The binder covered a stretch of β-sheet and its neighboring loops on an immunoglobulin I-set domain protein from Metastrongylidae. This surface mixed aromatic and aliphatic side chains with polar and positively charged ones.

Target sequence: MDLVVITSPSIQPEKLNITAELRKTVVLPCDAIGIPEPVISWVKAPSNRIEPNEKYQFIGTSLAVRNVLPTDTGFYHCIAKSEAGQAIGYRHLLVDSEFEDADPSYIYTTR

Starting binder, a 65-residue minibinder: QNPSRPSGEFSEEELYEISAEMVREYAERRAAEAGLKSYSDELIAEIARETGVSPEMLRRILRSR

The two are predicted to dock like this:
Amino acid sequence: MDLVVITSPSIQPEKLNITAELRKTVVLPCDAIGIPEPVISWVKAPSNRIEPNEKYQFIGTSLAVRNVLPTDTGFYHCIAKSEAGQAIGYRHLLVDSEFEDADPSYIYTTR
Amino acid sequence: QNPSRPSGEFSEEELYEISAEMVREYAERRAAEAGLKSYSDELIAEIARETGVSPEMLRRILRSR
């Protein structure tokens, strides 16, 4: 007899703000945990499902947004799904249309 | 007519409502931080830019509370 443990997916952090510099690639992380291991998908708000192409690349569970433009600003949803359920993570990508005395290490270095 | 959706998958409508709630919450915080009680055209344009939705969509979202 097999003891089966399943746990609903969980995404951490649930919400994350990410600032990106124009024309660079930014990575939106999605760390999902769960048993069995969840499958990740991405949506650009409001409901545009993301598929890999020249603009978007999946790196593991993360989404890379290439050649960032102001029109890439917005909310992105990370959806983790398994037989145990599903969870949604929220990523807010803000594209800086110009540097204003900015250190390139803006968000990720301000603990 | 639409077929039934797989269990546990978000529909297009559900994704839209999730997105609308996120945008609405953002807009309300922006207005509160500025001490404003209404949305000027300029504020609408700013919030739309920051959330990645059109101004028309933002107005619809804010009106549908």
């Amino acid at each position: 007899m097999d003891l089966v443990v399943i746990t609903s997916p969980s995404i951490q952090p649930e919400k994350l703000n990410i600032t990106a510099e124009l024309r660079k690639t930014v990575v939106l992380p999605c760390d999902a945990i769960g048993i069995p291991e969840p499958v990740i998908s991405w949506v650009k708000a409001p409901s545009n499902r993301i598929e890999p192409n020249e603009k978007y690349q999946f790196i593991g569970t993360s989404l890379a947004v290439r050649n960032v433009l102001p029109t890439d600003t917005g909310f992105y949803h990370c959806i983790a799904k398994s037989e145990a359920g599903q969870a949604i993570g929220y990523r807010h990508l803000l594209v800086d249309s110009e540097f204003e005395d900015a250190d390139p290490s803006y968000i990720y270095t301000t603990r | 007519q639409n077929p039934s959706r797989p269990s546990g998958e978000f529909s297009e409508e559900e994704l839209y409502e999730i997105s609308a709630e996120m945008v609405r919450e953002y807009a309300e915080r922006r207005a509160a931080e500025a001490g404003l009680k209404s949305y000027s055209d300029e504020l609408i344009a700013e919030i739309a830019r920051e959330t990645g939705v059109s101004p028309e969509m933002l107005r619809r979202i804010l009106r549908s509370r």

Every structure and binding outcome here was computed, not measured. Mutated residues always belong to the binder, and the partners they touch belong to the target.

## Variant 1: Four hydrophobic contacts

The first variant put tyrosine in place of loop residue Phe10, which touched Ile79, Gln86 and Arg49. In helix 1, leucine replaced Ile18 (against Ile88), valine replaced Met22 (Phe75, Tyr90) and serine replaced Tyr26 (Phe75, His92). It was a much poorer predicted binder than the start, with no reliable placement. Shrinking two side chains around Phe75 may have removed too much packing.

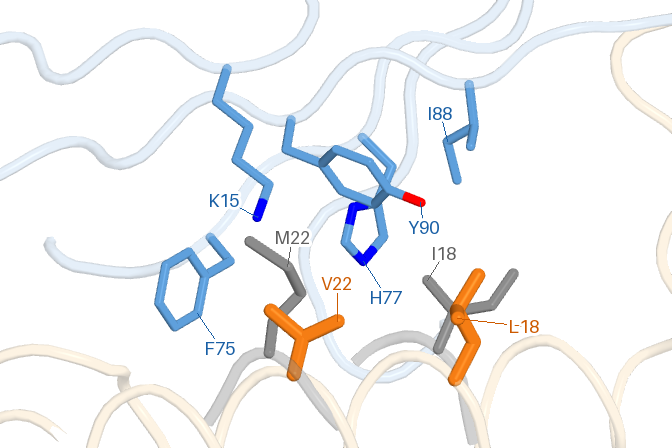
Valine 22 and leucine 18 overlaid on the earlier pose near Phe75, Ile88 and Tyr90, with old side chains gray, new ones orange and target residues blue. Throughout, dashed lines are the polar contacts of just the one model drawn; the text follows the consensus of the predictions, so the two can differ.

## Variant 2: Redistributing bulk

Phenylalanine went in place of Leu15 (against Val43 and Ser47), and tryptophan in place of Ser19, which touched Ala45 and hydrogen-bonded to His77 and the Pro46 backbone. Glycine replaced Met22 and methionine replaced Thr51 in helix 2, both Phe75 contacts. The calculation disfavored the set, and its docking was uncertain. Glycine may have weakened both helix and packing, though its effect was not isolated.

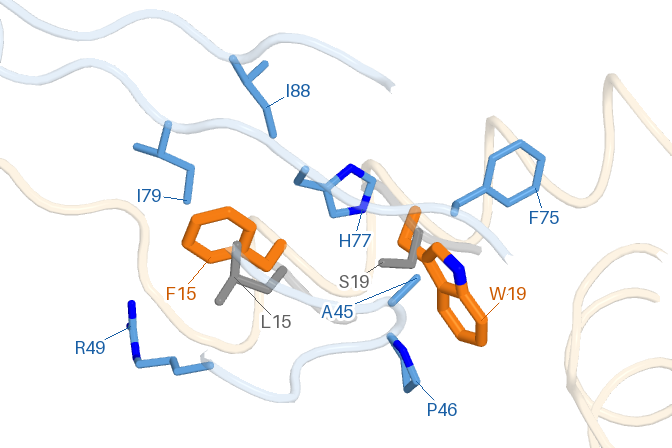
Tryptophan 19 and phenylalanine 15 overlaid on the earlier pose near Ala45, Pro46 and His77.

## Variant 3: Positions 23 and 49

Glutamate in place of Val23, a Phe75 contact, came with valine in place of the binder's Arg49, which grazed Thr73. The pair was predicted to impair binding severely. No dependable pose emerged, perhaps because a carboxylate suited that spot against the ring poorly.

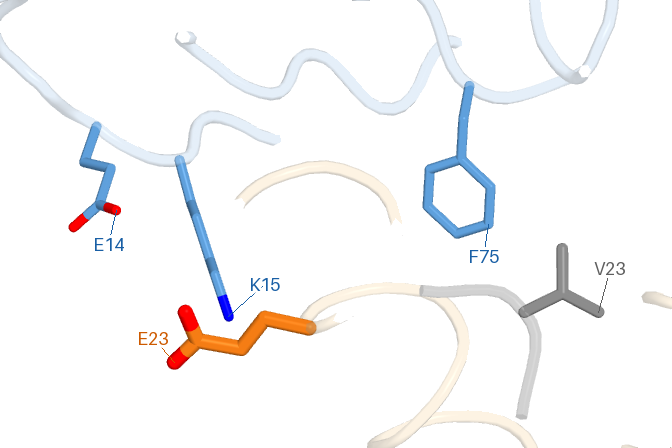
Glutamate 23 overlaid on the earlier pose near the target's Glu14, Lys15 and Phe75.

## Variant 4: Rearranging charges

Arginine went in place of both Glu9 (salt-bridged to the target's Arg49) and Glu25 (brushing Lys15). Glutamate replaced Tyr26, against Phe75 and His92, and lysine replaced Glu50, whose backbone bonded to His92. This was expected to hurt badly, and the binder's position was unresolved. Positive charges near basic partners, or the missing ring, could have been responsible.

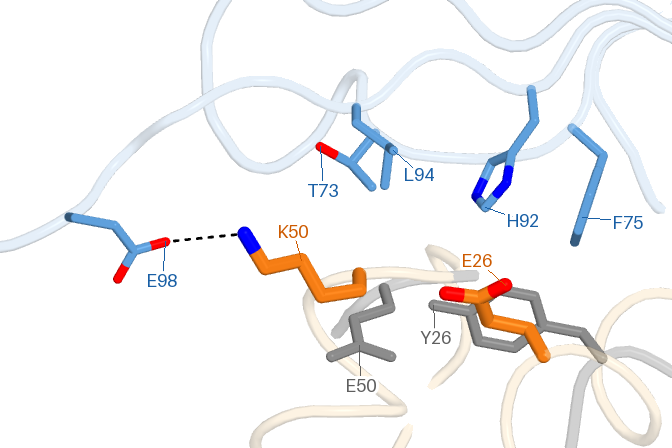
Lysine 50 and glutamate 26 near Phe75, His92 and Leu94.

## Variant 5: Positions 16 and 51

Next came valine in place of Tyr16, which lay against Pro46, and histidine in place of Thr51, beside Phe75. The calculation strongly disfavored them and gave no trustworthy complex. Histidine may have been too bulky for threonine's niche.

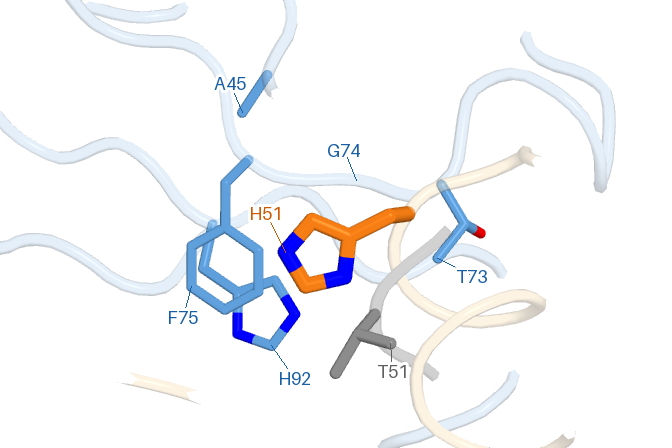
Histidine 51 near Gly74, Phe75 and His92.

## Variant 6: Three glutamates and a methionine

Lysine went in place of Glu9, Arg49's partner, and aspartate in place of Glu12, which hydrogen-bonded to Ser47. Phenylalanine replaced Met22 (Phe75, Tyr90), and threonine replaced Glu25 near Lys15. The result was a far poorer predicted binder without a settled pose. A rigid ring may have fitted badly among the target's own rings.

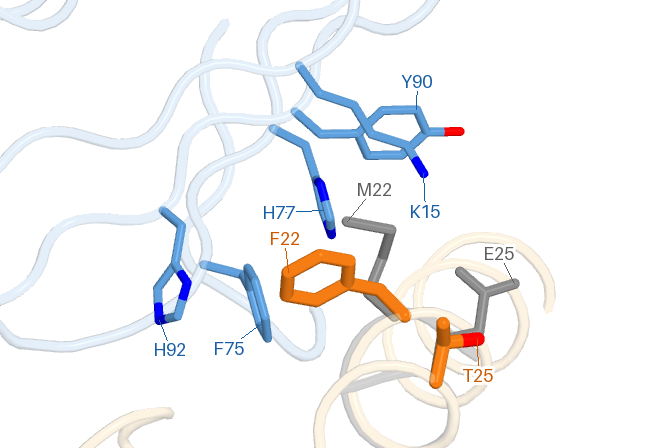
Phenylalanine 22 and threonine 25 overlaid on the earlier pose near Lys15, Phe75 and Tyr90.

## Variant 7: Longer chains at Phe75

Methionine in place of Val23 and arginine in place of Tyr26 altered two contacts with Phe75. Binding was predicted to be greatly impaired, and the arrangement was unclear. Flexible chains probably matched this patch less well than compact valine and flat tyrosine.

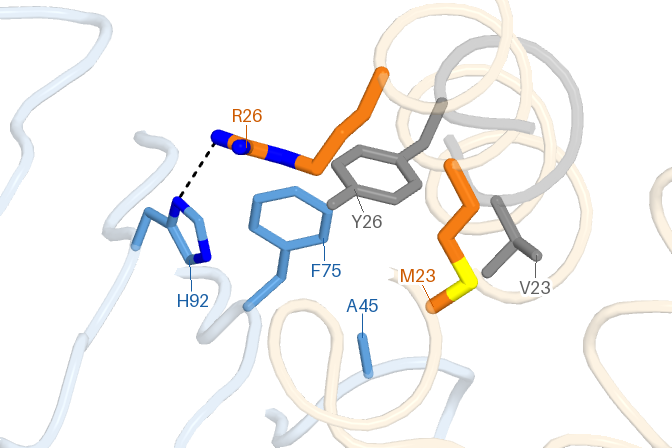
Arginine 26 and methionine 23 near Phe75 and His92.

## Variant 8: Moving the rings

This variant carried tyrosine in place of Glu12 (bonded to Ser47), phenylalanine in place of Tyr16 (on Pro46), and threonine and valine in place of Tyr26 and Thr51 (both on Phe75). It was heavily disfavored by the calculation, with no credible docking. Losing Tyr26 was again a suspect, though never the only change.

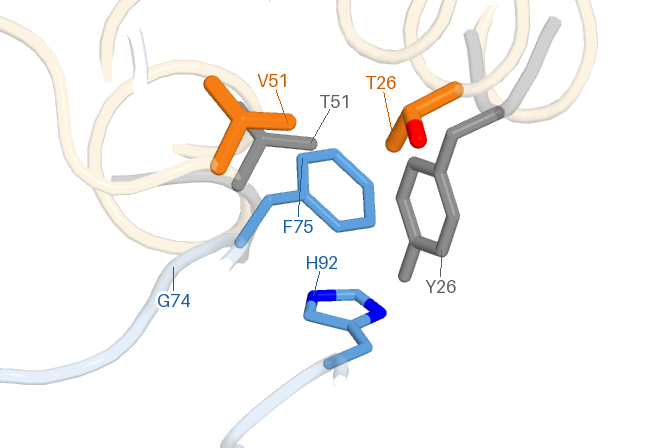
Valine 51 and threonine 26 near Gly74, Phe75 and His92.

## Variant 9: Around Pro46

Glutamate went in place of Ser19 and alanine in place of Met57 in helix 3, both Pro46 contacts. Arginine replaced Glu9, Arg49's partner, and threonine replaced Met22 (Phe75, Tyr90). These were expected to hurt considerably, and no pose was convincing. Reduced packing and a reversed charge were both plausible causes.

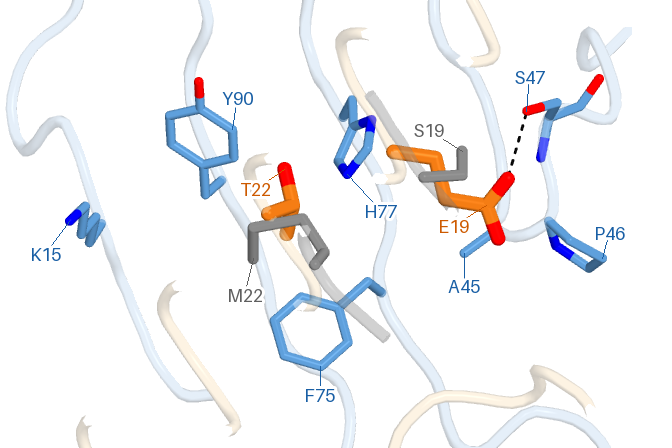
Threonine 22 and glutamate 19 overlaid on the earlier pose near Pro46, Phe75 and His77.

## Variant 10: Along the isoleucines

Methionine in place of Phe10 (Ile79, Gln86, Arg49) was paired with valine in place of Ile18 (Ile88). This was a better predicted binder and became the current lead. Met10 kept the old contacts, including a backbone hydrogen bond to Arg49, and added Ile88. Val18 reached His77 and Tyr90 as well as Ile88. Together, the slimmer side chains may have let the binder sit closer.

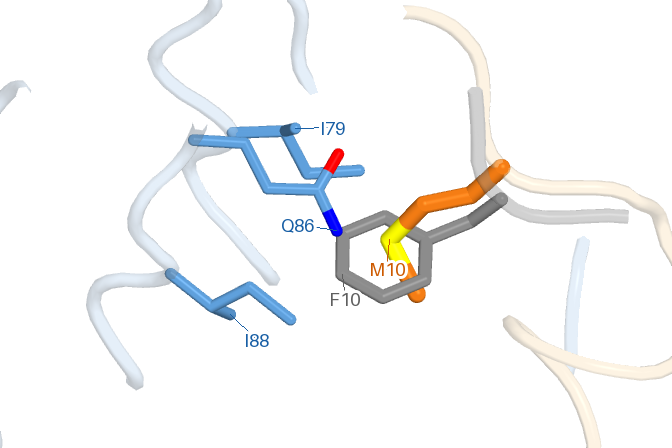
Methionine 10 near Ile79, Gln86 and Ile88.

## Variant 11: The middle of helix 1

Tryptophan went in place of Ser19 (Ala45, Pro46, His77) and glutamate in place of Met22 (Lys15, Phe75, Tyr90). Serine replaced the binder's Pro6 and alanine its Glu46, neither a steady contact. The set was predicted to improve binding greatly, and all four joined the current lead.

Trp19 lay against Ala45 and Pro46, giving up serine's hydrogen bonds. Glu22 still touched Phe75 and Tyr90 and now bonded to His77. Elsewhere, Glu12 gained a salt bridge to the target's Arg49, while Leu15 lost Val43 and Met57 lost Pro46. Tryptophan had also appeared in variant 2, so its value probably depended on its company. Here it may have supplied broad packing while glutamate took over the bond to His77.

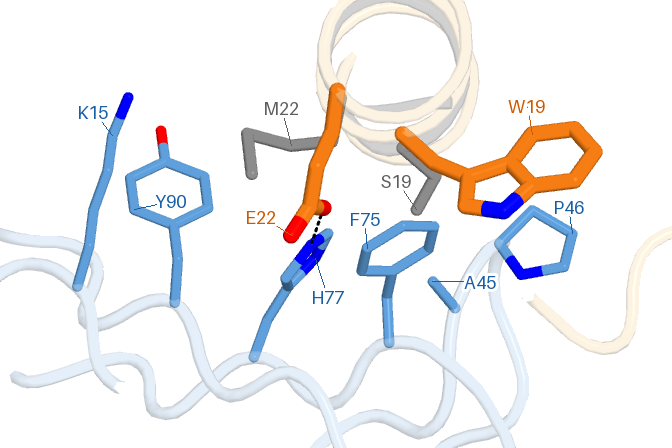
Tryptophan 19 and glutamate 22 near Ala45, Pro46, Phe75, His77 and Tyr90.

## Variant 12: The N-terminal loop

Valine in place of Gly8 and aspartate in place of Glu9 changed residues that now only skimmed Lys81 and Gln86, plus Arg49 for Glu9. Predicted binding was essentially unchanged, so neither was kept. Val8 rested against Lys81 and made a backbone hydrogen bond to it, and Asp9 stayed peripheral. The loss of Glu12's salt bridge may have offset the gain.

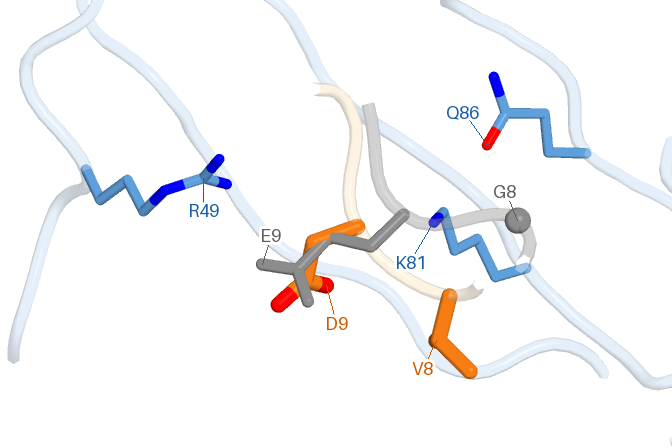
Valine 8 and aspartate 9 near the target's Arg49, Lys81 and Gln86.

## Variant 13: Positions 15 and 50

Phenylalanine went in place of Leu15, against Ser47, and proline in place of Glu50, backbone-bonded to His92. The calculation strongly disfavored the pair and could not place the binder reliably. Proline may have distorted helix 2, or phenylalanine crowded the target's loop.

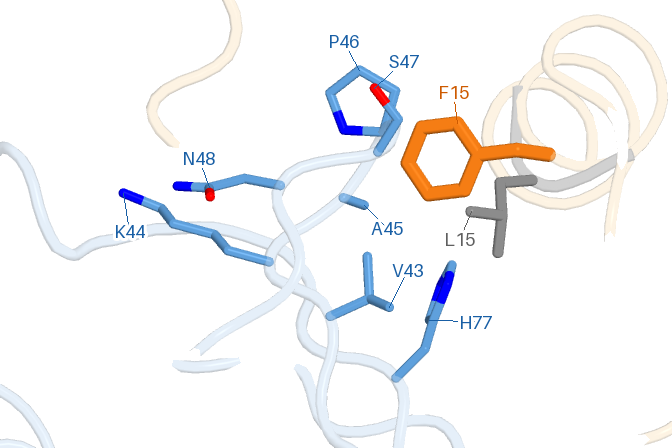
Phenylalanine 15 overlaid on the earlier pose near Val43, Pro46 and Ser47.

## Variant 14: Positions 19 and 51

Leucine in place of Trp19 (Ala45, Pro46) came with histidine in place of Thr51 (Phe75). This was a much poorer predicted binder, and it docked differently. Leu19 met His77 and Ile88, while His51 touched Tyr90 and hydrogen-bonded to Lys15 and, through backbone, His77. The new contacts apparently could not compensate for the original fit.

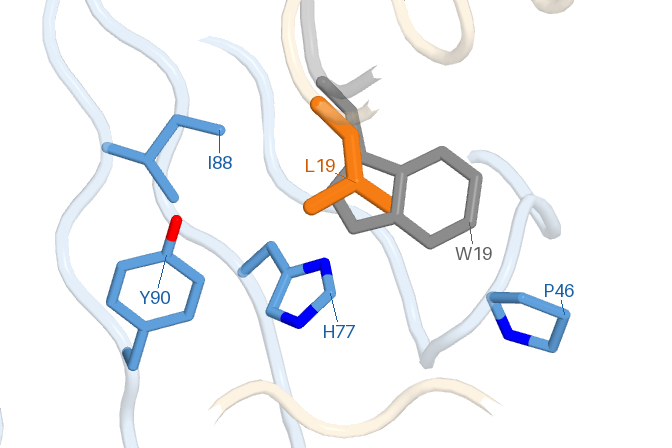
Leucine 19 near His77, Ile88 and Tyr90, with the old binder overlaid on the new pose.

## Variant 15: Neighbors in helix 1

Aspartate went in place of Glu25, by now salt-bridged to Lys15, and proline in place of Tyr26 (Phe75, His92). They were expected to hurt severely, and the pose was indeterminate. Proline removed the aromatic ring and probably disrupted the helix.

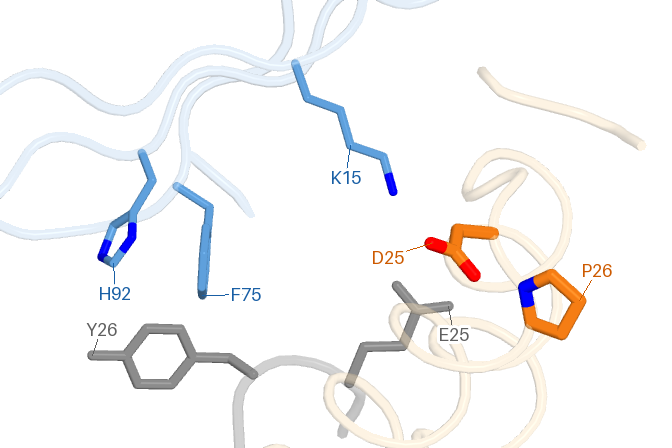
Proline 26 and aspartate 25 overlaid on the earlier pose near Lys15, Phe75 and His92.

## Variant 16: Revisiting position 10

Phenylalanine returned in place of Met10 (Ile79, Gln86, Ile88, Arg49). Methionine replaced Leu15 (Ser47), arginine replaced Tyr16 (lightly on Pro46), and leucine replaced Glu50 (His92). This was predicted to impair binding sharply, and the pose shifted. Phe10 kept the packing, Met15 met His77 and Ile88, Arg16 lay on Pro46, and Leu50 added Leu94. However, positions 10 and 12 both lost their bonds to Arg49, possibly loosening that end.

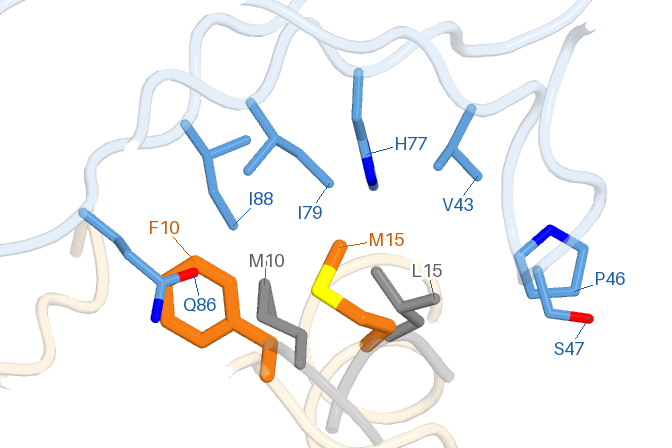
Phenylalanine 10 and methionine 15 near His77, Ile79, Gln86 and Ile88.

## Variant 17: Positions 19 and 22

Aspartate went in place of Trp19 (Ala45, Pro46), and methionine in place of Glu22 (Phe75, Tyr90, His77). The variant was a far poorer predicted binder with no clear pose. It likely suffered from losing the large ring and the bond to His77 together.

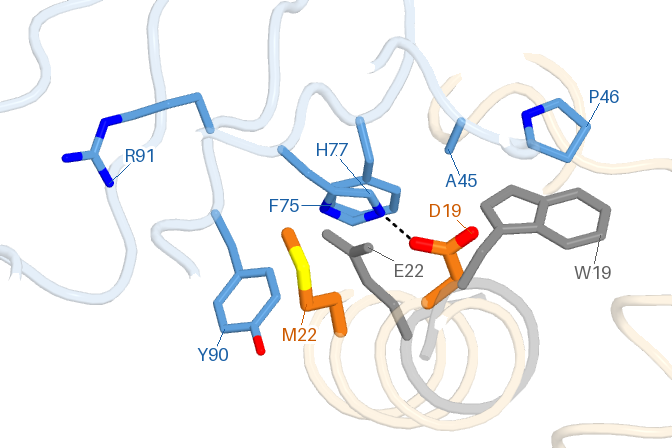
Aspartate 19 and methionine 22 near Pro46, Phe75 and His77.

## Variant 18: Across two helices

Isoleucine went in place of Val18 (Ile88, Tyr90) and threonine in place of Tyr26 (Phe75, His92). Histidine replaced the binder's Arg49 (near Thr73), and asparagine replaced Glu50 (His92). The calculation disfavored this by a wide margin, leaving the docking doubtful. Threonine presumably could not cover what tyrosine had.

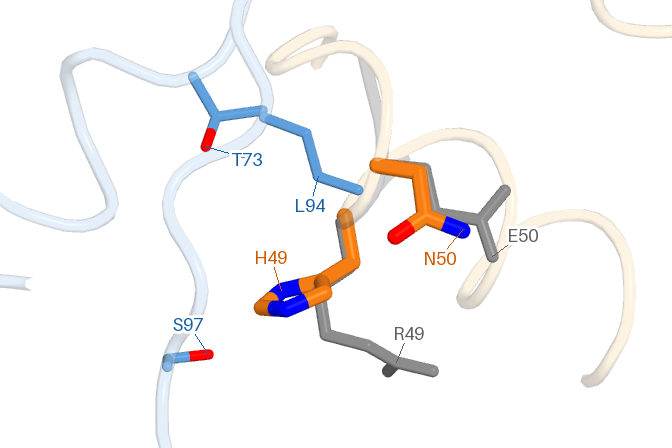
Asparagine 50 and histidine 49 overlaid on the earlier pose near Thr73, Leu94 and Ser97.

## Variant 19: Beside Ser47

Aspartate went in place of Glu12 (bonded to Ser47 and the target's Arg49), and arginine in place of Leu15 (Ser47). Phenylalanine replaced Tyr26 (Phe75, His92), and methionine the binder's Arg49 (near Thr73). The set was expected to hurt greatly and yielded no secure pose. Aspartate may have fallen short of its partners, and the new arginine may have repelled the target's.

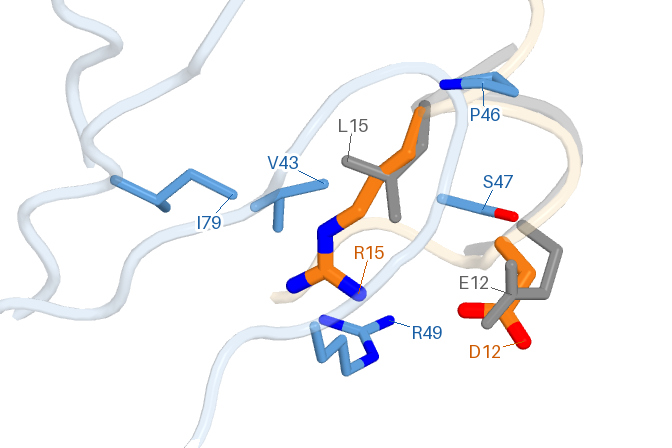
Arginine 15 and aspartate 12 overlaid on the earlier pose near the target's Ser47 and Arg49.

## What the predictions favor

Variant 11 was the best overall, a far better predicted binder than the start, with a confidently modelled interface. It carried Ser6, Met10, Val18, Trp19, Glu22 and Ala46.

Final sequence: QNPSRSSGEMSEEELYEVWAEEVREYAERRAAEAGLKSYSDELIAAIARETGVSPEMLRRILRSR

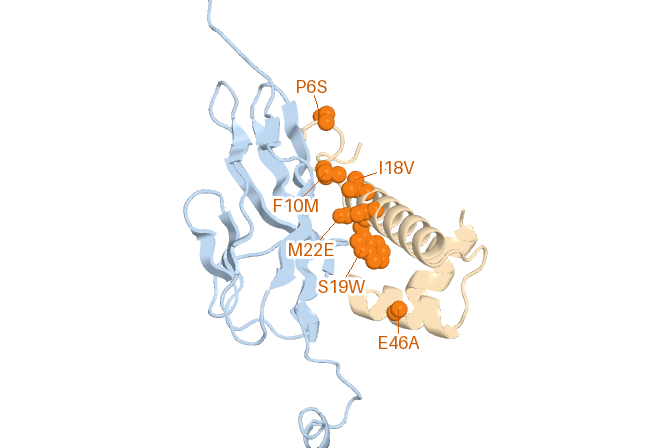
The final complex, target pale blue and binder pale orange, with side chains that differ from the start as orange spheres.

Because mutations came in groups, individual preferences remain inferences. The predictions favored flexible, nonpolar Met10 and compact Val18 along the target's Ile79, Ile88 and Tyr90. They favored broad Trp19 over Ala45 and Pro46, together with Glu22, long enough to touch Phe75 and Tyr90 while bonding to His77.

Around the target's Phe75, the favored arrangement was small Val23 and Thr51 beside aromatic Tyr26, with the backbone of Glu50 bonded to His92. At the edges, Leu15 and Glu12 met Ser47, and Glu12 and Glu25 paired with the target's Arg49 and Lys15.

The predictions argued against replacing Tyr26, enlarging positions 23 or 51, putting proline or glycine in the contact helices, and bringing positive charge toward the target's basic residues.